Target, a DUF86 domain-containing protein from Methylobacterium: MAASRNPLLRLEHIRDEIRALSAATVGVAQADFLESYVLRRTTEHAVLIISEAVRALPIELTSRSPGPPWEDIRGIGNILRHDYYAVDPRVLWNILTTHLPALAPVIDRMIGEIEDQG

Starting binder, an 84-residue minibinder: GREEYRRRFEEIHRNGRSAFIQLRFLLTDPQIVAELTPEELAFLRSVVEKYSGLGEDDEVEADAALLDRMADIFYRVDQRIAAQ

In silico complex, binder last:
């Protein structure tokens, strides 16, 4: 019941954040990412935003959309809130280049499903 | 060097819950997986399993011997990837 307050808004936040981060990192090579303080901190903040929005989604909604590692997405945000120095930059790179691109179409589909119900 | 890498690695992965979350992500990386022997992959998966039942509020330090082994593995993997 706690997540009945506008899951569409949360999904839109996730979608927009993925798009913004993708635009900010277009064409970035892994070596440049690992050496860039700005890109690492930008990615950390975006992942935290995405993780918090995922935590706010109803659990039954994410359960109906298997594939994304929902629990790990929620968990990485907890690490970032409590100890940002303890997140491996290679993990951030993997999230940026593999997991967020894979998550994006799932989010788009979830948005469409909710909009079709209205 | 190796000693500084090992100290940093142990600092990052000292919390068992954090270690298994991050290790699950790393084991989805084909560059990393390609550099692991079957024995190393099995070991890392066993570490993930050992800590997979921890809740958000569980404060369990990872086993020091496991951290040492993990650090040795990832140091070698990092050196291999950097040489490419």

The site is largely helical. It combines the target's nonpolar Ile76, Ile79, Val91 and Ile95 with charged residues such as Arg55, Asp72 and Arg90, and includes a loop from Tyr85 to Asp88. The binder presents mainly its second helix, with further contacts from helices 1 and 5 and a loop. All structures and effects on binding described here are computed, and none has been tested experimentally.

## Step 1: Ser18Ala and Arg24Asn

In binder helix 2, Ser18 rests against target Ile79, while Arg24 lies against target Asp72 and forms a salt bridge with it. When Ser18Ala and Arg24Asn are introduced, the complex is predicted to be far weaker. No reliable pose emerges, so new contacts cannot be assigned. The short, neutral asparagine cannot form the salt bridge, a plausible cost, but the two mutations are not separated.

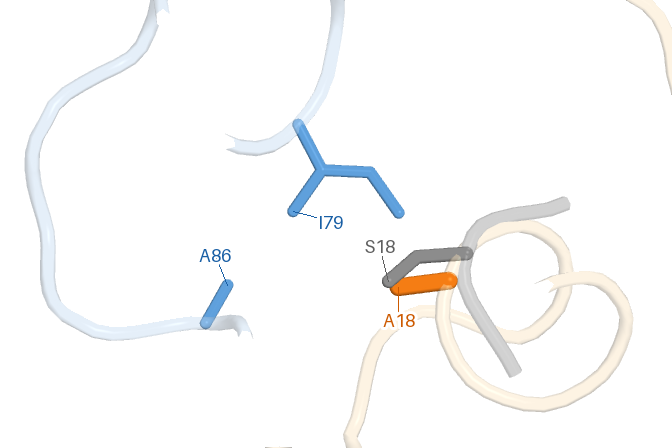
Ser18Ala near target Ile79 and Ala86, with the old side chain in gray, the new one in orange and target residues in blue. Dashes in these pictures mark polar contacts in a single prediction; the discussion ignores those that don't recur across predictions.

## Step 2: Glu56Val

Glu56, in a binder loop, forms salt bridges with target Arg55 and Arg81 and touches Asn78. Modeled against the target, Glu56Val shows essentially no change from the parent sequence and is not kept. Valine sits against target Arg74 and Gly75, and its backbone hydrogen-bonds to Asn78. Either these contacts offset the lost salt bridges, or those bridges contribute little.

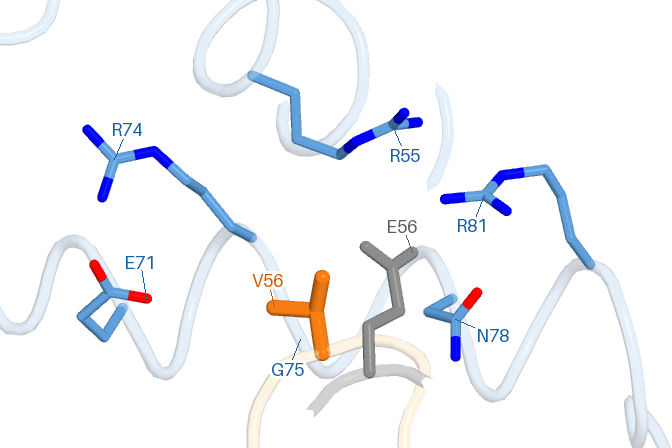
Glu56Val with target Arg55, Glu71, Arg74, Gly75, Asn78 and Arg81.

## Step 3: Ile12Leu

Ile12, in binder helix 1, leans on Ala86 of the target loop. Swap in Ile12Leu and the binder is expected to bind much like the parent sequence, which stays in place. Leucine keeps the Ala86 contact, suggesting that a nonpolar side chain of this size can branch either way.

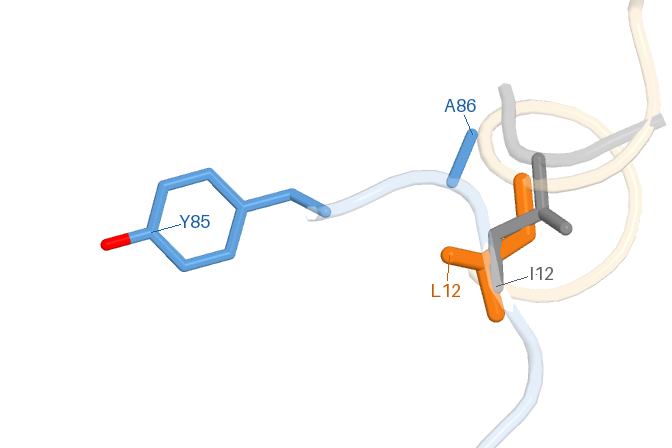
Ile12Leu beside target Tyr85 and Ala86.

## Step 4: Glu56Met

Glu56Met replaces the binder glutamate that pairs with target Arg55 and Arg81 and touches Asn78. It makes no appreciable difference to predicted binding and is set aside. Methionine lies along Arg55 and Asn78. Together with the valine result, this suggests that the negative charge is dispensable.

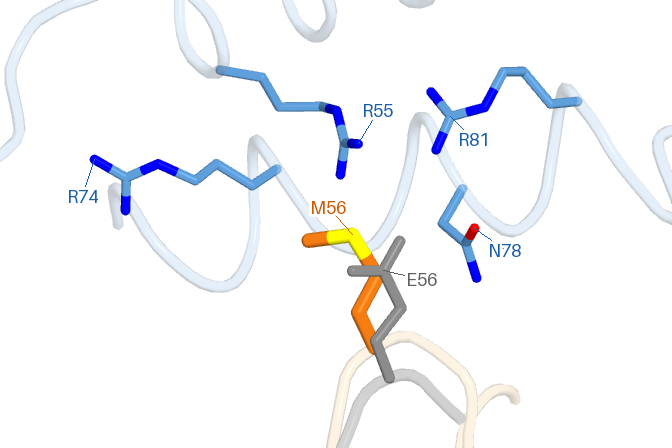
Glu56Met with target Arg55, Arg74, Asn78 and Arg81.

## Step 5: Ala62Met

Ala62 lies in a binder loop and has no persistent contact with the target. When Ala62Met is introduced, the modeled complex is tighter, and this variant becomes the parent sequence. Methionine does not engage the target either, so the contacts do not explain the gain.

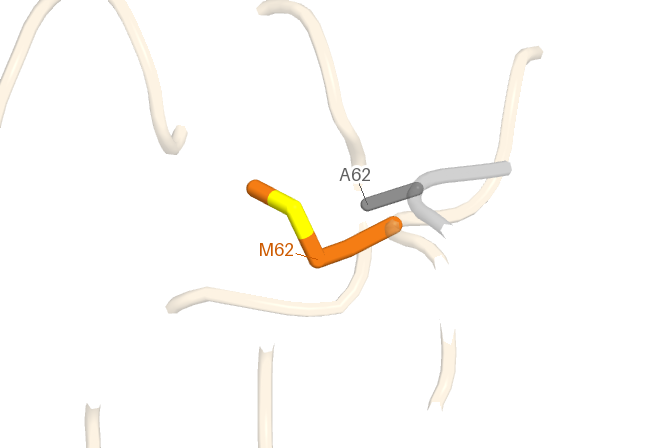
Ala62Met, with no target residue close enough to be drawn.

## Step 6: Phe25Thr

Phe25, in binder helix 2, nestles among target Asp72, Ile76, Val91, Ile95 and His99. Phe25Thr is a predicted regression from the parent sequence and is dropped. The binder adopts another pose, in which threonine only grazes target Arg41 and His45. A small polar side chain probably cannot fill the largely nonpolar space that the ring occupies.

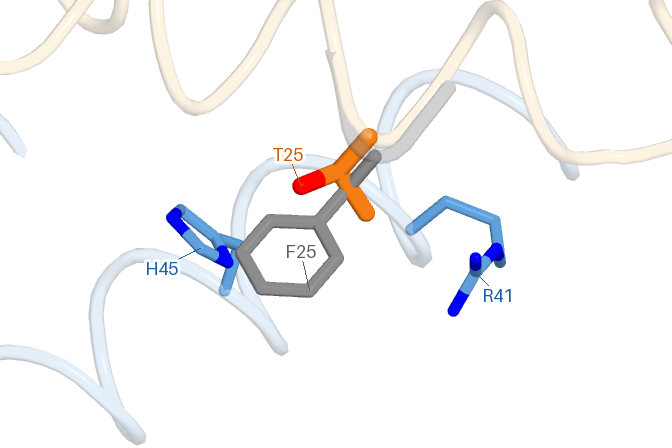
Phe25Thr near target Arg41 and His45, with the old binder superimposed on the new pose.

## Step 7: Ile12Thr and Phe25Leu

In the current parent sequence, Ile12 touches target Ala86 and Asp88, and Phe25 occupies its pocket around target Ile76 and Val91. Swap in Ile12Thr and Phe25Leu and the binder ends up far weaker by prediction, so neither is kept. Threonine retains only Ala86, and leucine only Asp72 and Val91. Binder His13 now rests on target Asp88 instead of hydrogen-bonding to it, and binder Thr28 loses its hydrogen bond to target Asn94. Shrinking both side chains probably loosens packing along both helices.

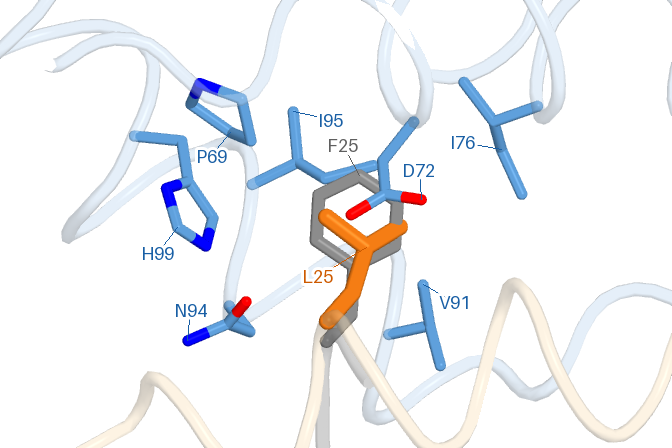
Phe25Leu, in the double mutant, with target Pro69, Asp72, Ile76, Val91, Asn94, Ile95 and His99.

## Step 8: Phe25Leu

Here Phe25Leu alone removes the binder ring that contacts target Asp72, Ile76, Val91, Ile95 and His99. It makes predicted binding weaker and is discarded. Leucine touches Pro69 and Asp72 and makes a backbone hydrogen bond to His99, but misses Ile76, Val91 and Ile95. Nonpolar character thus seems insufficient without the ring's size and shape. The loss is smaller than in step 7, implying that Ile12Thr adds a cost there.

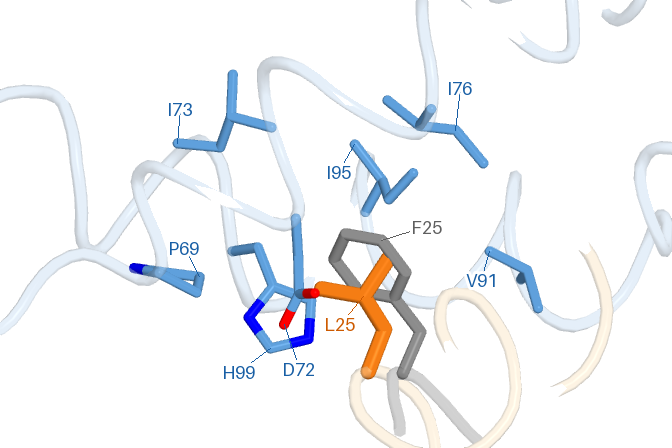
Phe25Leu with target Pro69, Asp72, Ile73, Ile76, Val91, Ile95 and His99.

## Step 9: Gly1Ser and Arg80Glu

Neither Gly1, at the binder's N-terminus, nor Arg80, in helix 5, holds a steady contact with the target. When Gly1Ser and Arg80Glu are introduced, the computed complex is about as tight as before, and the parent sequence stands. Both new residues also stay clear of the target, which may be why even a charge reversal is tolerated.

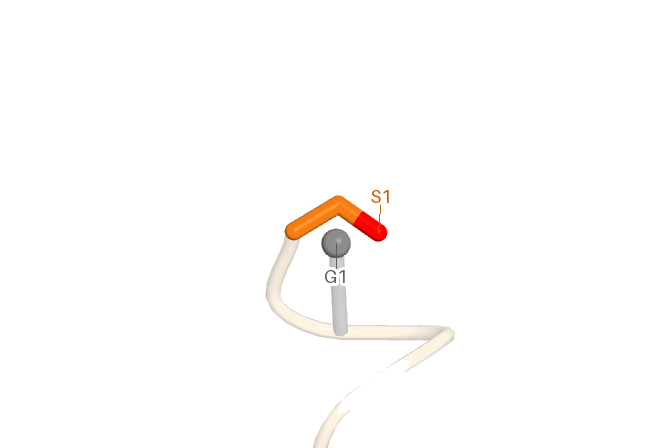
Gly1Ser, with no target residue near enough to be shown.

## Step 10: Arg24Ser and Glu56Tyr

Binder Arg24 pairs with target Asp72, while binder Glu56 pairs with target Arg55 and touches Asn78. Arg24Ser with Glu56Tyr is a modeled regression from the parent sequence and is not adopted. The pose changes, leaving serine without a lasting contact and tyrosine against the target's His13. Since position 56 tolerates valine and methionine, suspicion falls on the loss of Arg24, although the bulky tyrosine could also be responsible.

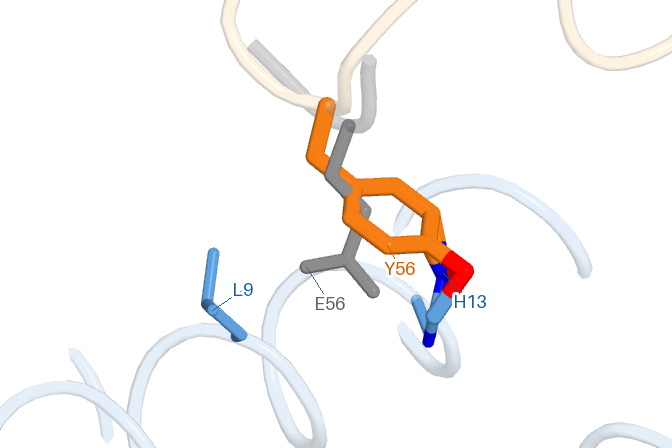
Glu56Tyr near target Leu9 and His13, with the old binder superimposed on the new pose.

## Step 11: Arg17Tyr

Arg17, in binder helix 2, hydrogen-bonds to target Asn78. Swap in Arg17Tyr and the result is a stronger predicted binder, which is carried forward. Tyrosine only brushes target Gly75 and Asn78, while binder Gln31 gains a hydrogen bond to target Gln30. Removing a positive charge near an arginine-rich surface may help, but the ring's light contacts offer no clear explanation.

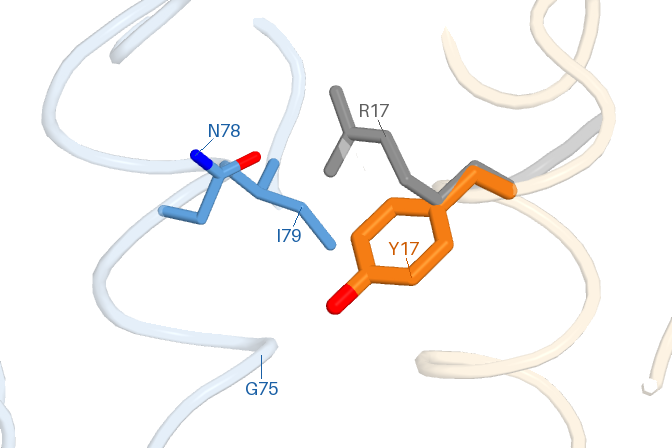
Arg17Tyr with target Gly75, Asn78 and Ile79.

## Step 12: Arg2Lys

Arg2, early in binder helix 1, makes no sustained contact with the target. Arg2Lys leaves predicted binding about the same and is not retained. Lysine preserves the charge and likewise stays off the target. Binder Ile21 picks up a contact with target Ile76, without evident benefit.

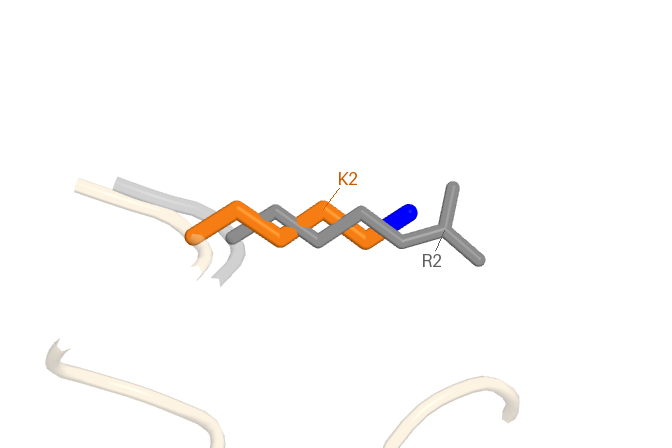
Arg2Lys, with no target residue within drawing range.

## Step 13: Tyr17Leu and Gln31Arg

Binder Tyr17 lightly touches target Gly75 and Asn78, and Gln31, in binder helix 3, hydrogen-bonds to target Gln30. When Tyr17Leu and Gln31Arg are introduced, the predicted complex is far weaker, and both are dropped. Leucine skims only Asn78, arginine keeps the bond to Gln30, and binder Gln22 gains a contact with target Ile79. These small shifts do not account for so large a loss, which cannot be assigned to either mutation alone.

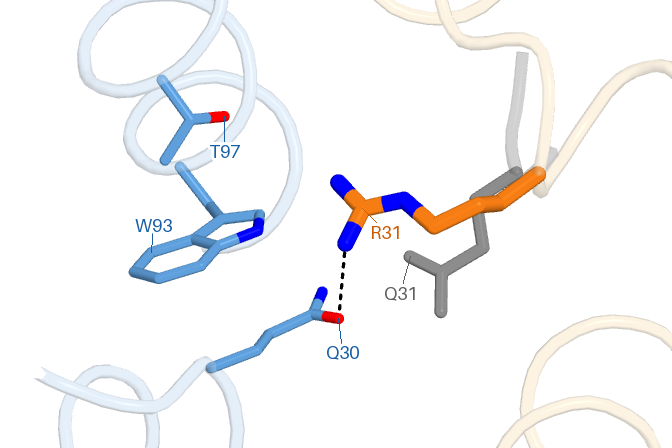
Gln31Arg with target Gln30, Trp93 and Thr97.

## Step 14: Ala64Pro

Ala64, at the start of binder helix 5, has no regular partner on the target. In the model, Ala64Pro amounts to no real change from the parent sequence and is left out. Proline also stays off the target, and the contact between binder Ile21 and target Ile76 appears again. Proline is often accommodated in a helix's first turn, which may explain the tolerance.

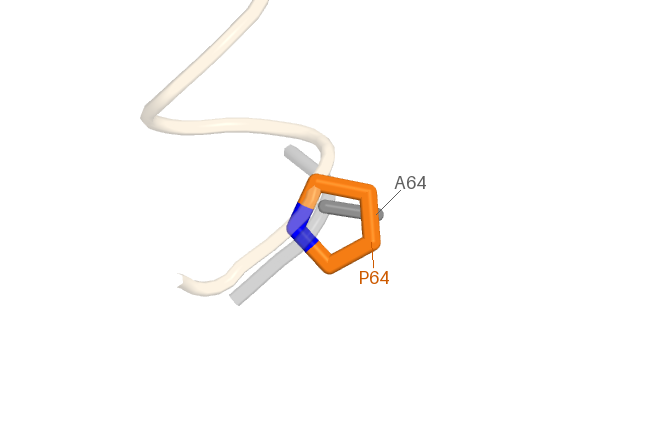
Ala64Pro, with no target residue close enough to appear.

## Step 15: His13Tyr and Gly16Ala

His13, in binder helix 1, now makes only glancing contact with target Asp88, and Gly16, in helix 2, has no stable target contact. Swap in His13Tyr and Gly16Ala and the binder is predicted to be stronger, so both enter the parent sequence. Tyrosine lies against Asp88 and hydrogen-bonds to it, while alanine remains off the target. Binder Phe74 gains a contact with target Arg90, and the bond from binder Gln31 to target Gln30 disappears. The longer tyrosine may reach the carboxylate better, and alanine may stiffen the helix, but their contributions are not separated.

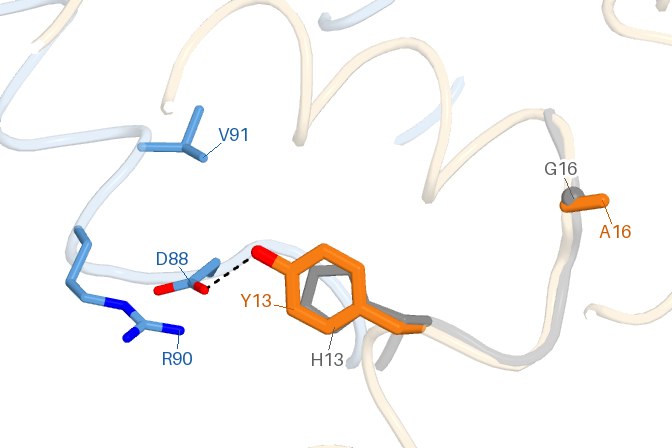
His13Tyr and Gly16Ala with target Asp88, Arg90 and Val91.

## Step 16: Leu66Asp

Leu66, in binder helix 5, does not steadily touch the target. Leu66Asp makes little or no difference to expected binding and is not kept. Aspartate forms no lasting contact either, so its charge probably lies too far from the interface to matter.

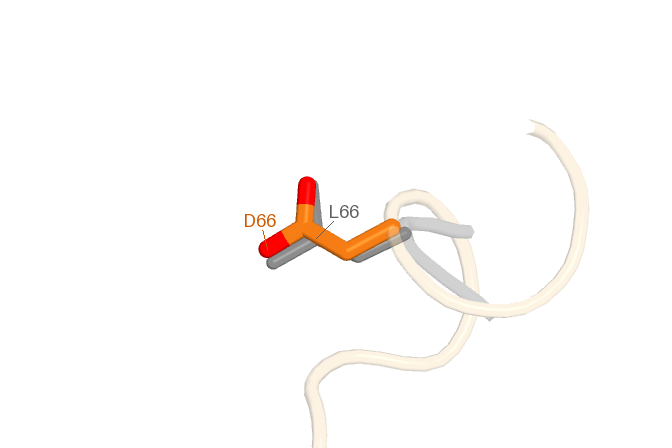
Leu66Asp, with no target residue near enough to be drawn.

## Final design

The best design comes from step 15 and carries His13Tyr, Gly16Ala, Arg17Tyr and Ala62Met. It is predicted to bind far better than the starting binder, with a confidently modeled interface.

Final sequence: GREEYRRRFEEIYRNAYSAFIQLRFLLTDPQIVAELTPEELAFLRSVVEKYSGLGEDDEVEMDAALLDRMADIFYRVDQRIAAQ

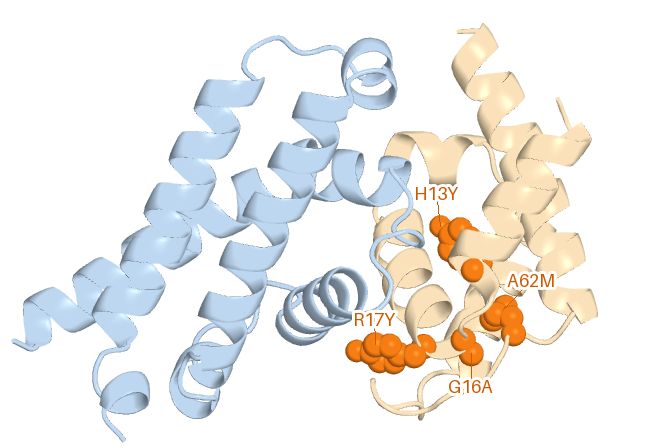
The whole final complex, with the target in pale blue, the binder in pale orange and side chains that differ from the start as orange spheres.

## What the target wants

The predictions favor an interface centered on binder helix 2, with a large aromatic side chain at position 25 against target Ile76, Val91, Ile95 and His99. Around it, binder Ser18, Ile21, Gln22 and Leu26 cover target Ile79 and Val91, Gln22 hydrogen-bonds to the target loop's backbone, and Thr28 to target Asn94 and His99. Binder Tyr5, Phe74 and Asp78 meet target Arg90. These supporting contacts are not tested individually.

The models also favor isoleucine or leucine at binder position 12 against target Ala86, tyrosine at 13 for target Asp88 (introduced together with Ala16), tyrosine at 17 and methionine at 62, the last two for unclear reasons. Arginine at 24, paired with target Asp72, appears worth keeping, although it is only replaced in double mutants. Position 56 accepts glutamate, valine or methionine.

The predictions argue against leucine or threonine at 25, probably against threonine at 12, and against combining Tyr17Leu with Gln31Arg. Most mutations away from the interface leave modeled binding about the same.